Researcher: The target is a putative component of a toxin-antitoxin plasmid stabilization module from Microbacteriaceae, possibly a single domain of it: MPDDEVDLSQWDYALSARDDAYVLKELRKLKASSYAVGKLERAMERVQKGTAKPGECGPVRGDVWELRVNYDNRWYRLLYARTGDRFVALYIGAKKTNKLDPSWTDTAEGRLKEHRSRQ

The starting design is a 72-residue minibinder: MTMEEAEAELDRRRREIDRMEREGRPPEEIKRKLRESLEFAREAFREYGGSLRGQFAKAFIVYAKRRLEALQ

In silico complex, binder last:
Amino acid sequence: MPDDEVDLSQWDYALSARDDAYVLKELRKLKASSYAVGKLERAMERVQKGTAKPGECGPVRGDVWELRVNYDNRWYRLLYARTGDRFVALYIGAKKTNKLDPSWTDTAEGRLKEHRSRQ
Amino acid sequence: MTMEEAEAELDRRRREIDRMEREGRPPEEIKRKLRESLEFAREAFREYGGSLRGQFAKAFIVYAKRRLEALQ
């Protein structure tokens, strides 16, 4: 393969008050494998290009959308928003139960507000 | 240098800067460390910043710029 790199140039990442990317810290806490991260990156690239697969993404609440990636019997859910021609990654979790946790969406909405205030 | 090595290096530099601040080191020394580290982070971002895994470099750039501004 001459080039396996993805292009995520239209993606931004919500930062904490200490300027740490929330999503990267969450991915490390989830112990997401390089394969899971790679599948996530390719899905993010598809969202950026407008070529998301059926069921891969959809609206959740307000301005927040969800991107879903399955790997090794876990569903990774990336919460994000569109800002103009760009996207901002807000939160990532992995589903352990069949119940949705609205606290993930509350967190993402708060981080989106914080992100917009820094722009 | 690999992406993982670059991330580890920037993590180490952030810890060093935090320690320098706790020790009350002169602002000029902290600024120099920040500027050196910012140069490294910009190079890492050029190399890896097109991917999710490489966003550690962008985050460090934001951190370093904010710290430099605060030390004026």
């Amino acid at each position: 393969m001459p080039d396996d790199e993805v292009d995520l140039s239209q993606w931004d990442y919500a930062l904490s008050a200490r300027d740490d990317a929330y999503v990267l810290k969450e991915l490390r806490k989830l112990k997401a494998s390089s394969y899971a991260v790679g599948k996530l990156e390719r899905a993010m690239e598809r969202v950026q290009k407008g070529t998301a697969k059926p069921g891969e993404c959809g609206p959740v609440r307000g301005d927040v959308w969800e991107l879903r990636v399955n790997y090794d019997n876990r569903w990774y859910r990336l919460l994000y928003a569109r800002t103009g021609d760009r996207f901002v990654a807000l939160y990532i979790g992995a589903k352990k139960t069949n119940k949705l946790d609205p606290s993930w969406t509350d967190t993402a909405e708060g981080r989106l507000k914080e992100h917009r205030s820094r722009q | 240098m690999t992406m993982e090595e670059a991330e580890a290096e920037l993590d180490r530099r952030r810890r060093e800067i935090d320690r320098m601040e706790r020790e009350g080191r002169p602002p000029e020394e902290i600024k120099r460390k920040l500027r050196e580290s910012l140069e490294f982070a910009r190079e890492a971002f050029r190399e890896y910043g097109g991917s999710l895994r490489g966003q550690f470099a962008k985050a460090f750039i934001v951190y370093a710029k904010r710290r430099l501004e605060a030390l004026q």

What is the site like?

Modeller: The target offers a largely hydrophobic patch of Y13, L24, L27, V37, L40 and M44, with E41 alongside, and a charged loop containing R18, D19 and D20. The binder meets it mainly through helices 1 and 3. All structures and outcomes here come from computational prediction, not measurement.

Researcher: The first candidate is R53→P, in binder helix 3. The arginine rests on target V37 and forms a salt bridge and a backbone hydrogen bond with E41. What happens?

Modeller: The change is predicted to be very harmful, with no reliable binding pose. Proline has neither a charge nor a backbone NH, so losing the links to E41 may be the cost in this design.

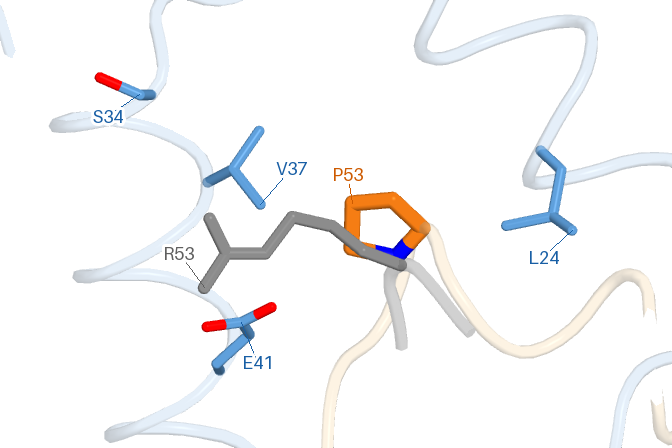
R53→P near target V37 and E41, with the old side chain gray, the new one orange and target residues blue. Only one of the repeated predictions is pictured each time, with dashes for its possible hydrogen bonds; some don't hold up in repeat predictions, and the text doesn't count them.

Researcher: What about R53→Y at that same contact with V37 and E41?

Modeller: It is computed to be unfavorable, and the placement is again uncertain. Tyrosine keeps the backbone NH but presumably cannot replace the charge pairing.

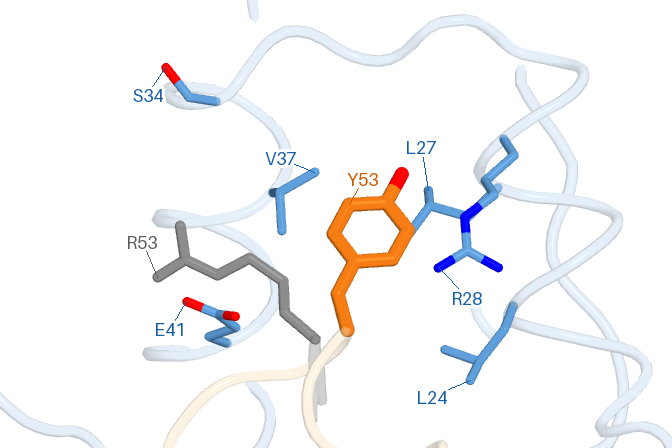
R53→Y with target L24, L27, R28, V37 and E41.

Researcher: In binder helix 1, R14 forms a salt bridge with target D20 and hydrogen bonds to the backbone of R18, close to that residue's like charge. How does R14→S fare?

Modeller: It is predicted to be strongly deleterious, and no dependable complex emerges. Serine is uncharged and probably too short to reach the loop.

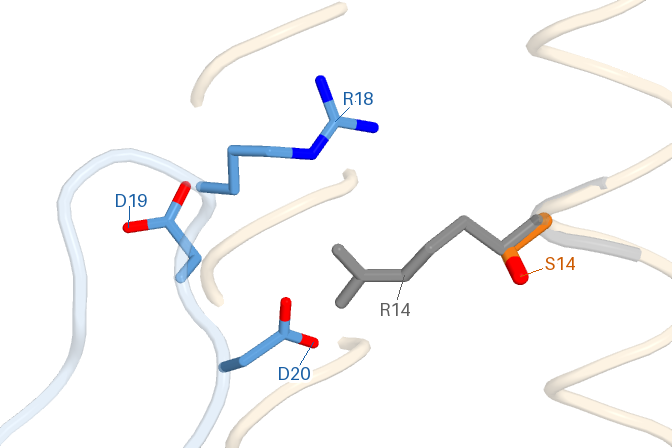
R14→S, laid onto the earlier design's pose, beside target R18, D19 and D20.

Researcher: And R14→H, a larger replacement facing target R18 and D20?

Modeller: This too is predicted to be very harmful, leaving the pose unresolved. Histidine is shorter than arginine and mostly neutral, so it is likely a poor partner for D20.

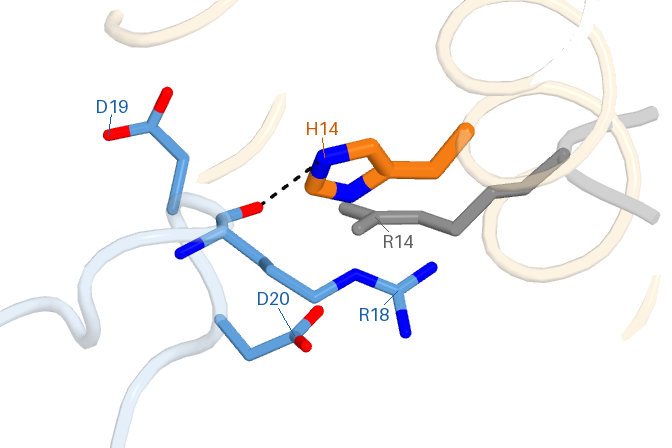
R14→H beside target R18, D19 and D20.

Researcher: Binder E7, also in helix 1, makes a salt bridge with target R28. What does E7→L do?

Modeller: The outcome is computed to be unfavorable, with no trustworthy docking. Leucine offers R28 no negative charge, which suggests that this ion pair helps position the helix.

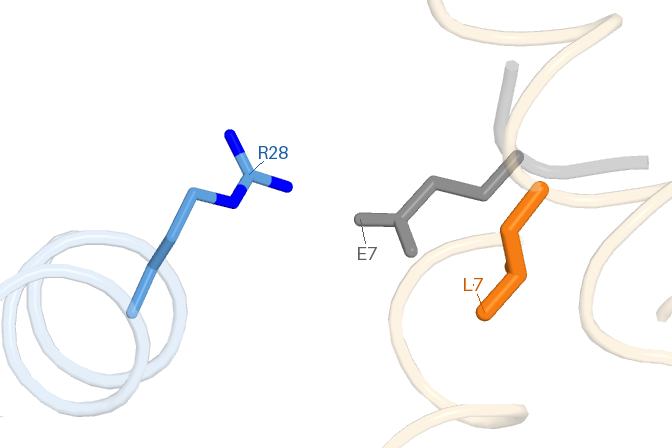
E7→L beside target R28.

Researcher: One candidate combines R14→L and A59→V. Binder R14 holds the target's R18 and D20, while A59, in helix 3, only grazes target L15, D19 and A21.

Modeller: The pair is predicted to be strongly deleterious and has no settled pose. Losing the charge at 14 could be enough, judging by serine and histidine, so the valine's effect is unknown.

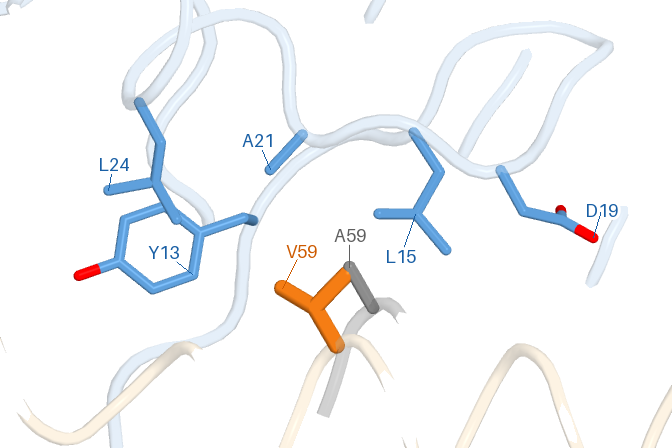
A59→V among target Y13, L15, D19, A21 and L24.

Researcher: Binder L52, early in helix 3, nestles among target Y13, L24, L27, L40, E41 and M44, and its backbone hydrogen bonds to E41. What about L52→F?

Modeller: It is predicted to be harmful, and the binding mode becomes uncertain. Phenylalanine is also hydrophobic, but its rigid ring may be too bulky for this pocket.

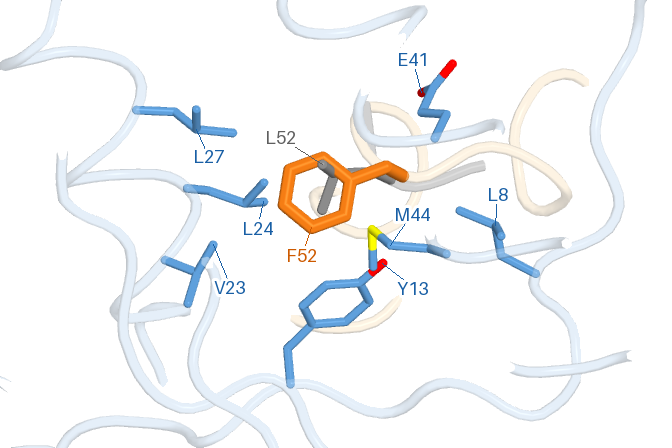
L52→F among target L8, Y13, L24, L27, E41 and M44.

Researcher: How does R14→K do, where the arginine contacts target D20 and the R18 backbone?

Modeller: That change is predicted to be neutral. Lysine keeps the D20 salt bridge and hydrogen bonds to the backbones of R18 and D19. A long, positive side chain seems to be what matters. The starting sequence remains the best design so far.

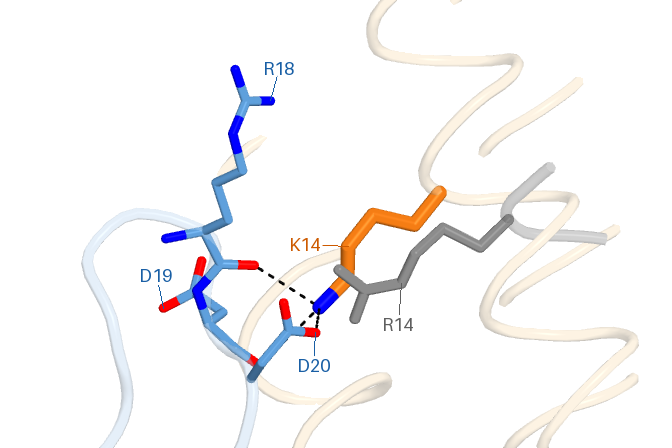
R14→K beside target R18, D19 and D20.

Researcher: Further along binder helix 3, R66 lies against target D19 and forms a salt bridge with it, but is also near the positive R118. What comes of R66→Y?

Modeller: It is computed to be highly unfavorable, without a credible pose. Any relief from repulsion by R118 is apparently outweighed by losing the D19 pairing.

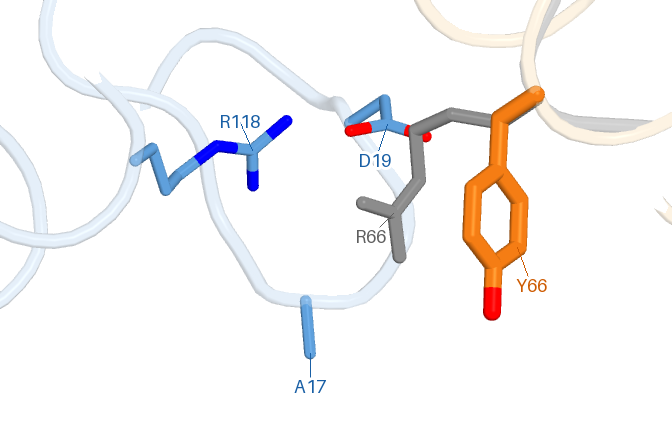
R66→Y, laid onto the earlier design's pose, near target A17, D19 and R118.

Researcher: What about A59→P, at the binder alanine that just brushes target L15, D19 and A21?

Modeller: This is predicted to be beneficial, and it becomes the best design so far. Proline packs against target L15, A21 and L24. Binder L52 and Q55 gain contact with target L8, and G50 gains a backbone hydrogen bond with V6, although L52 leaves L24. Proline often disrupts helices, but here its compact ring may fill spare room and adjust how the helix sits.

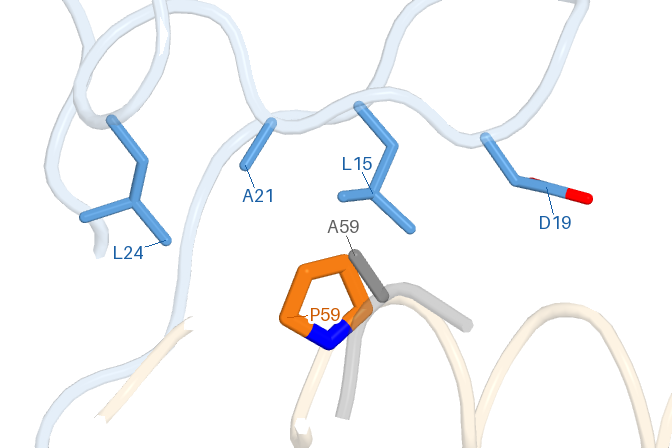
A59→P with target L15, D19, A21 and L24.

Researcher: With P59 in place, the next change is E21→I in binder helix 1. The glutamate has no consistent contact with the target.

Modeller: The change is predicted to be helpful and is kept. Isoleucine makes no consistent contact either, though a salt bridge appears between binder R67 and target D19. The effect may be indirect, since the contacts at 21 do not explain it.

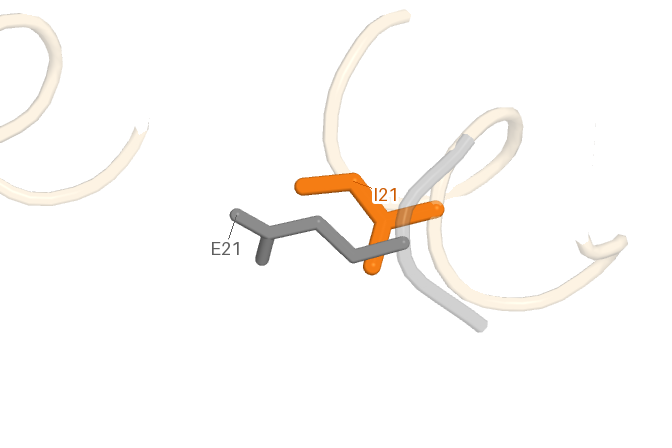
E21→I, with no target residue close enough to be drawn.

Researcher: Now Q55→M with P59→F, both in binder helix 3. Q55 packs against target L8 and Y13 and hydrogen bonds to Y13, while P59 sits against A21 and L24.

Modeller: Together they are computed to be highly unfavorable, and no reliable arrangement is found. Methionine gives up the polar amide, and phenylalanine may crowd a small space. Either could be responsible, and neither is kept.

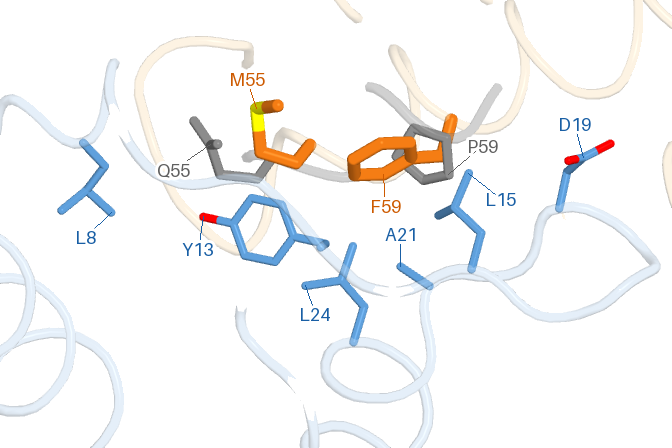
Q55→M and P59→F with target L8, Y13, L15, D19, A21 and L24.

Researcher: What about R14→K with Y48→F? Binder R14 now bonds to the backbones of target R18 and D19 and pairs with D20. Y48, in helix 2, has no lasting target contact.

Modeller: The combination is predicted to be beneficial, and both changes join P59 and I21 in the best design so far. Lysine reproduces the arginine's contacts, and F48 likewise has no lasting contact. The neutral result for K14 earlier hints at a contribution from F48, perhaps within the binder's fold, but the background differs and F48 is not tested alone.

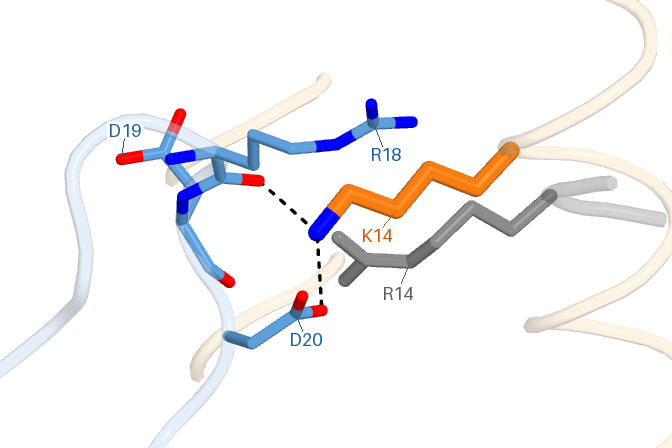
R14→K beside target R18, D19 and D20.

Researcher: Another candidate pairs F45→L with R53→P. Binder F45, in helix 2, makes no stable contact with the target. R53 at this stage rests on target V37 and hydrogen bonds to the backbone of A32.

Modeller: This pair is computed to be favorable, and both changes carry forward. P53 stays against V37, and L45 makes no stable contact. Binder L52 gains packing with target L24 and E41 while losing V37, and the R67 salt bridge to D19 disappears.

Proline alone at 53 is predicted to be very harmful in the starting design, but here the arginine it replaces no longer pairs with E41, so there may be less to lose. Proline also tends to suit the start of a helix. L45 may contribute too, so neither change can take the credit.

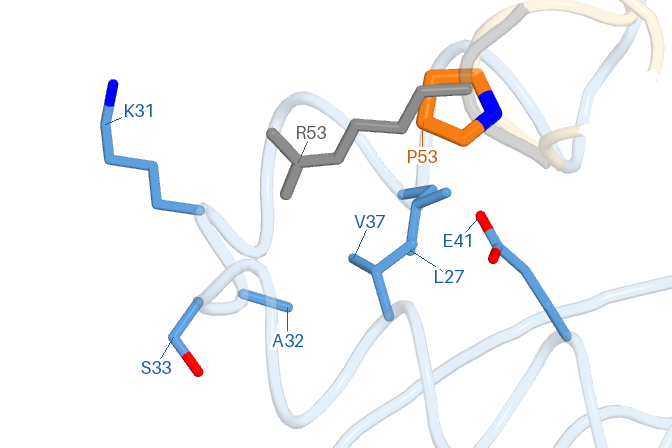
R53→P near target L27, A32, V37 and E41.

Researcher: Binder F56, in helix 3, makes only glancing contact with target L24. What does F56→Y do?

Modeller: It is predicted to be deleterious, so phenylalanine stays. Tyrosine touches L24 just as lightly. The contacts give no explanation, though the added hydroxyl may be awkward in nonpolar surroundings.

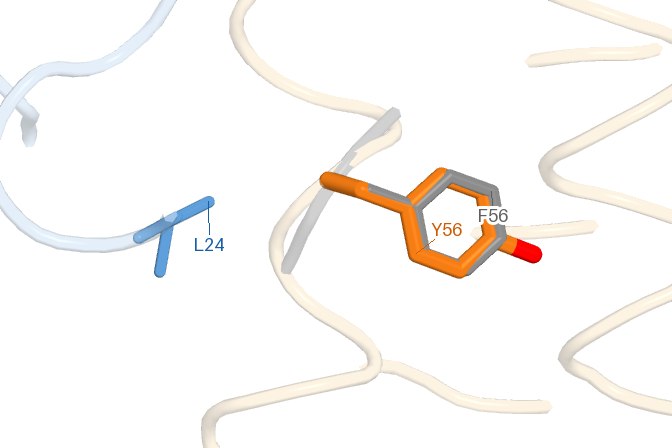
F56→Y beside target L24.

Researcher: And G50→M with L52→V? Binder G50, in the loop before helix 3, shares a backbone hydrogen bond with target V6. L52 contacts target L8, Y13, L24, L27, L40, E41 and M44.

Modeller: The two together are predicted to be very harmful, with no convincing pose, and are not kept. Valine may underfill the pocket, and methionine may disfavor a backbone shape that glycine allows. Their effects cannot be separated.

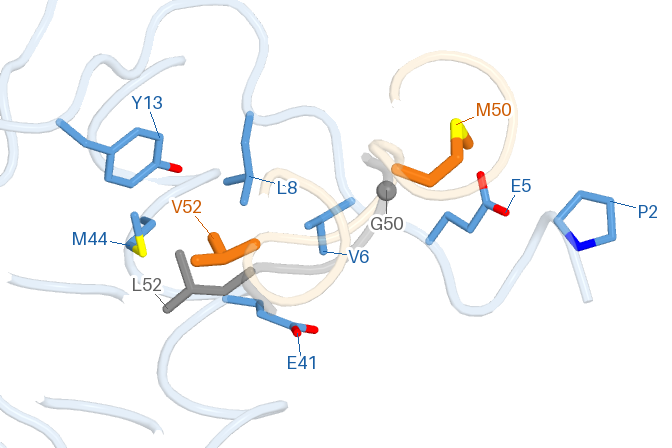
G50→M and L52→V, laid onto the earlier design's pose, near target V6, L8, Y13, E41 and M44.

Researcher: Which design is best overall?

Modeller: The one carrying R14→K, E21→I, F45→L, Y48→F, R53→P and A59→P. It is predicted to be far better than the start, with a confidently modelled interface. Its sequence is: MTMEEAEAELDRRKREIDRMIREGRPPEEIKRKLRESLEFAREALREFGGSLPGQFAKPFIVYAKRRLEALQ

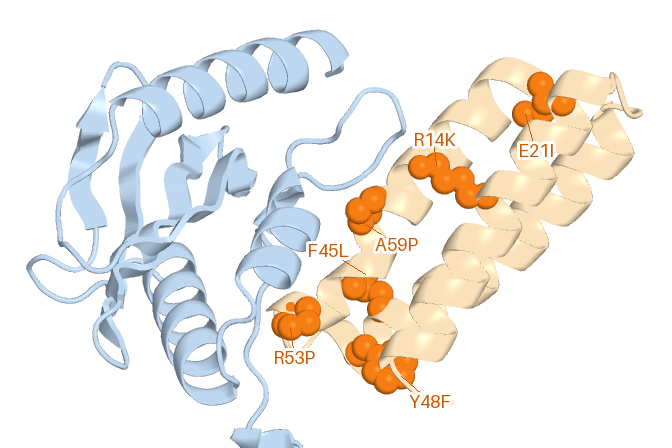
The whole final complex, with the target pale blue, the binder pale orange and side chains that differ from the start as orange spheres.

Researcher: So what does this target want from a binder?

Modeller: The predictions favor a closely fitted hydrophobic center. Leucine at binder 52 fills the pocket around target Y13, L24, L27, L40 and M44, and a compact proline at 59 meets L15 and A21. Nearby, G50 bonds to the V6 backbone and Q55 to Y13, though neither is changed alone. Proline at 53 fits against V37, but is favored only alongside the other changes. Binder K58, V62 and Y63 add contacts whose importance is untested.

Around that center, the predictions favor complementary charges: glutamate at binder 7 for target R28, lysine or arginine at 14 for D20 and the loop backbone, and arginine at 66 for D19. They argue against uncharged replacements at those three positions, phenylalanine at 52 and tyrosine at 56. Positions away from the target, such as 21, can also matter, and each change needs judging in the design that will carry it.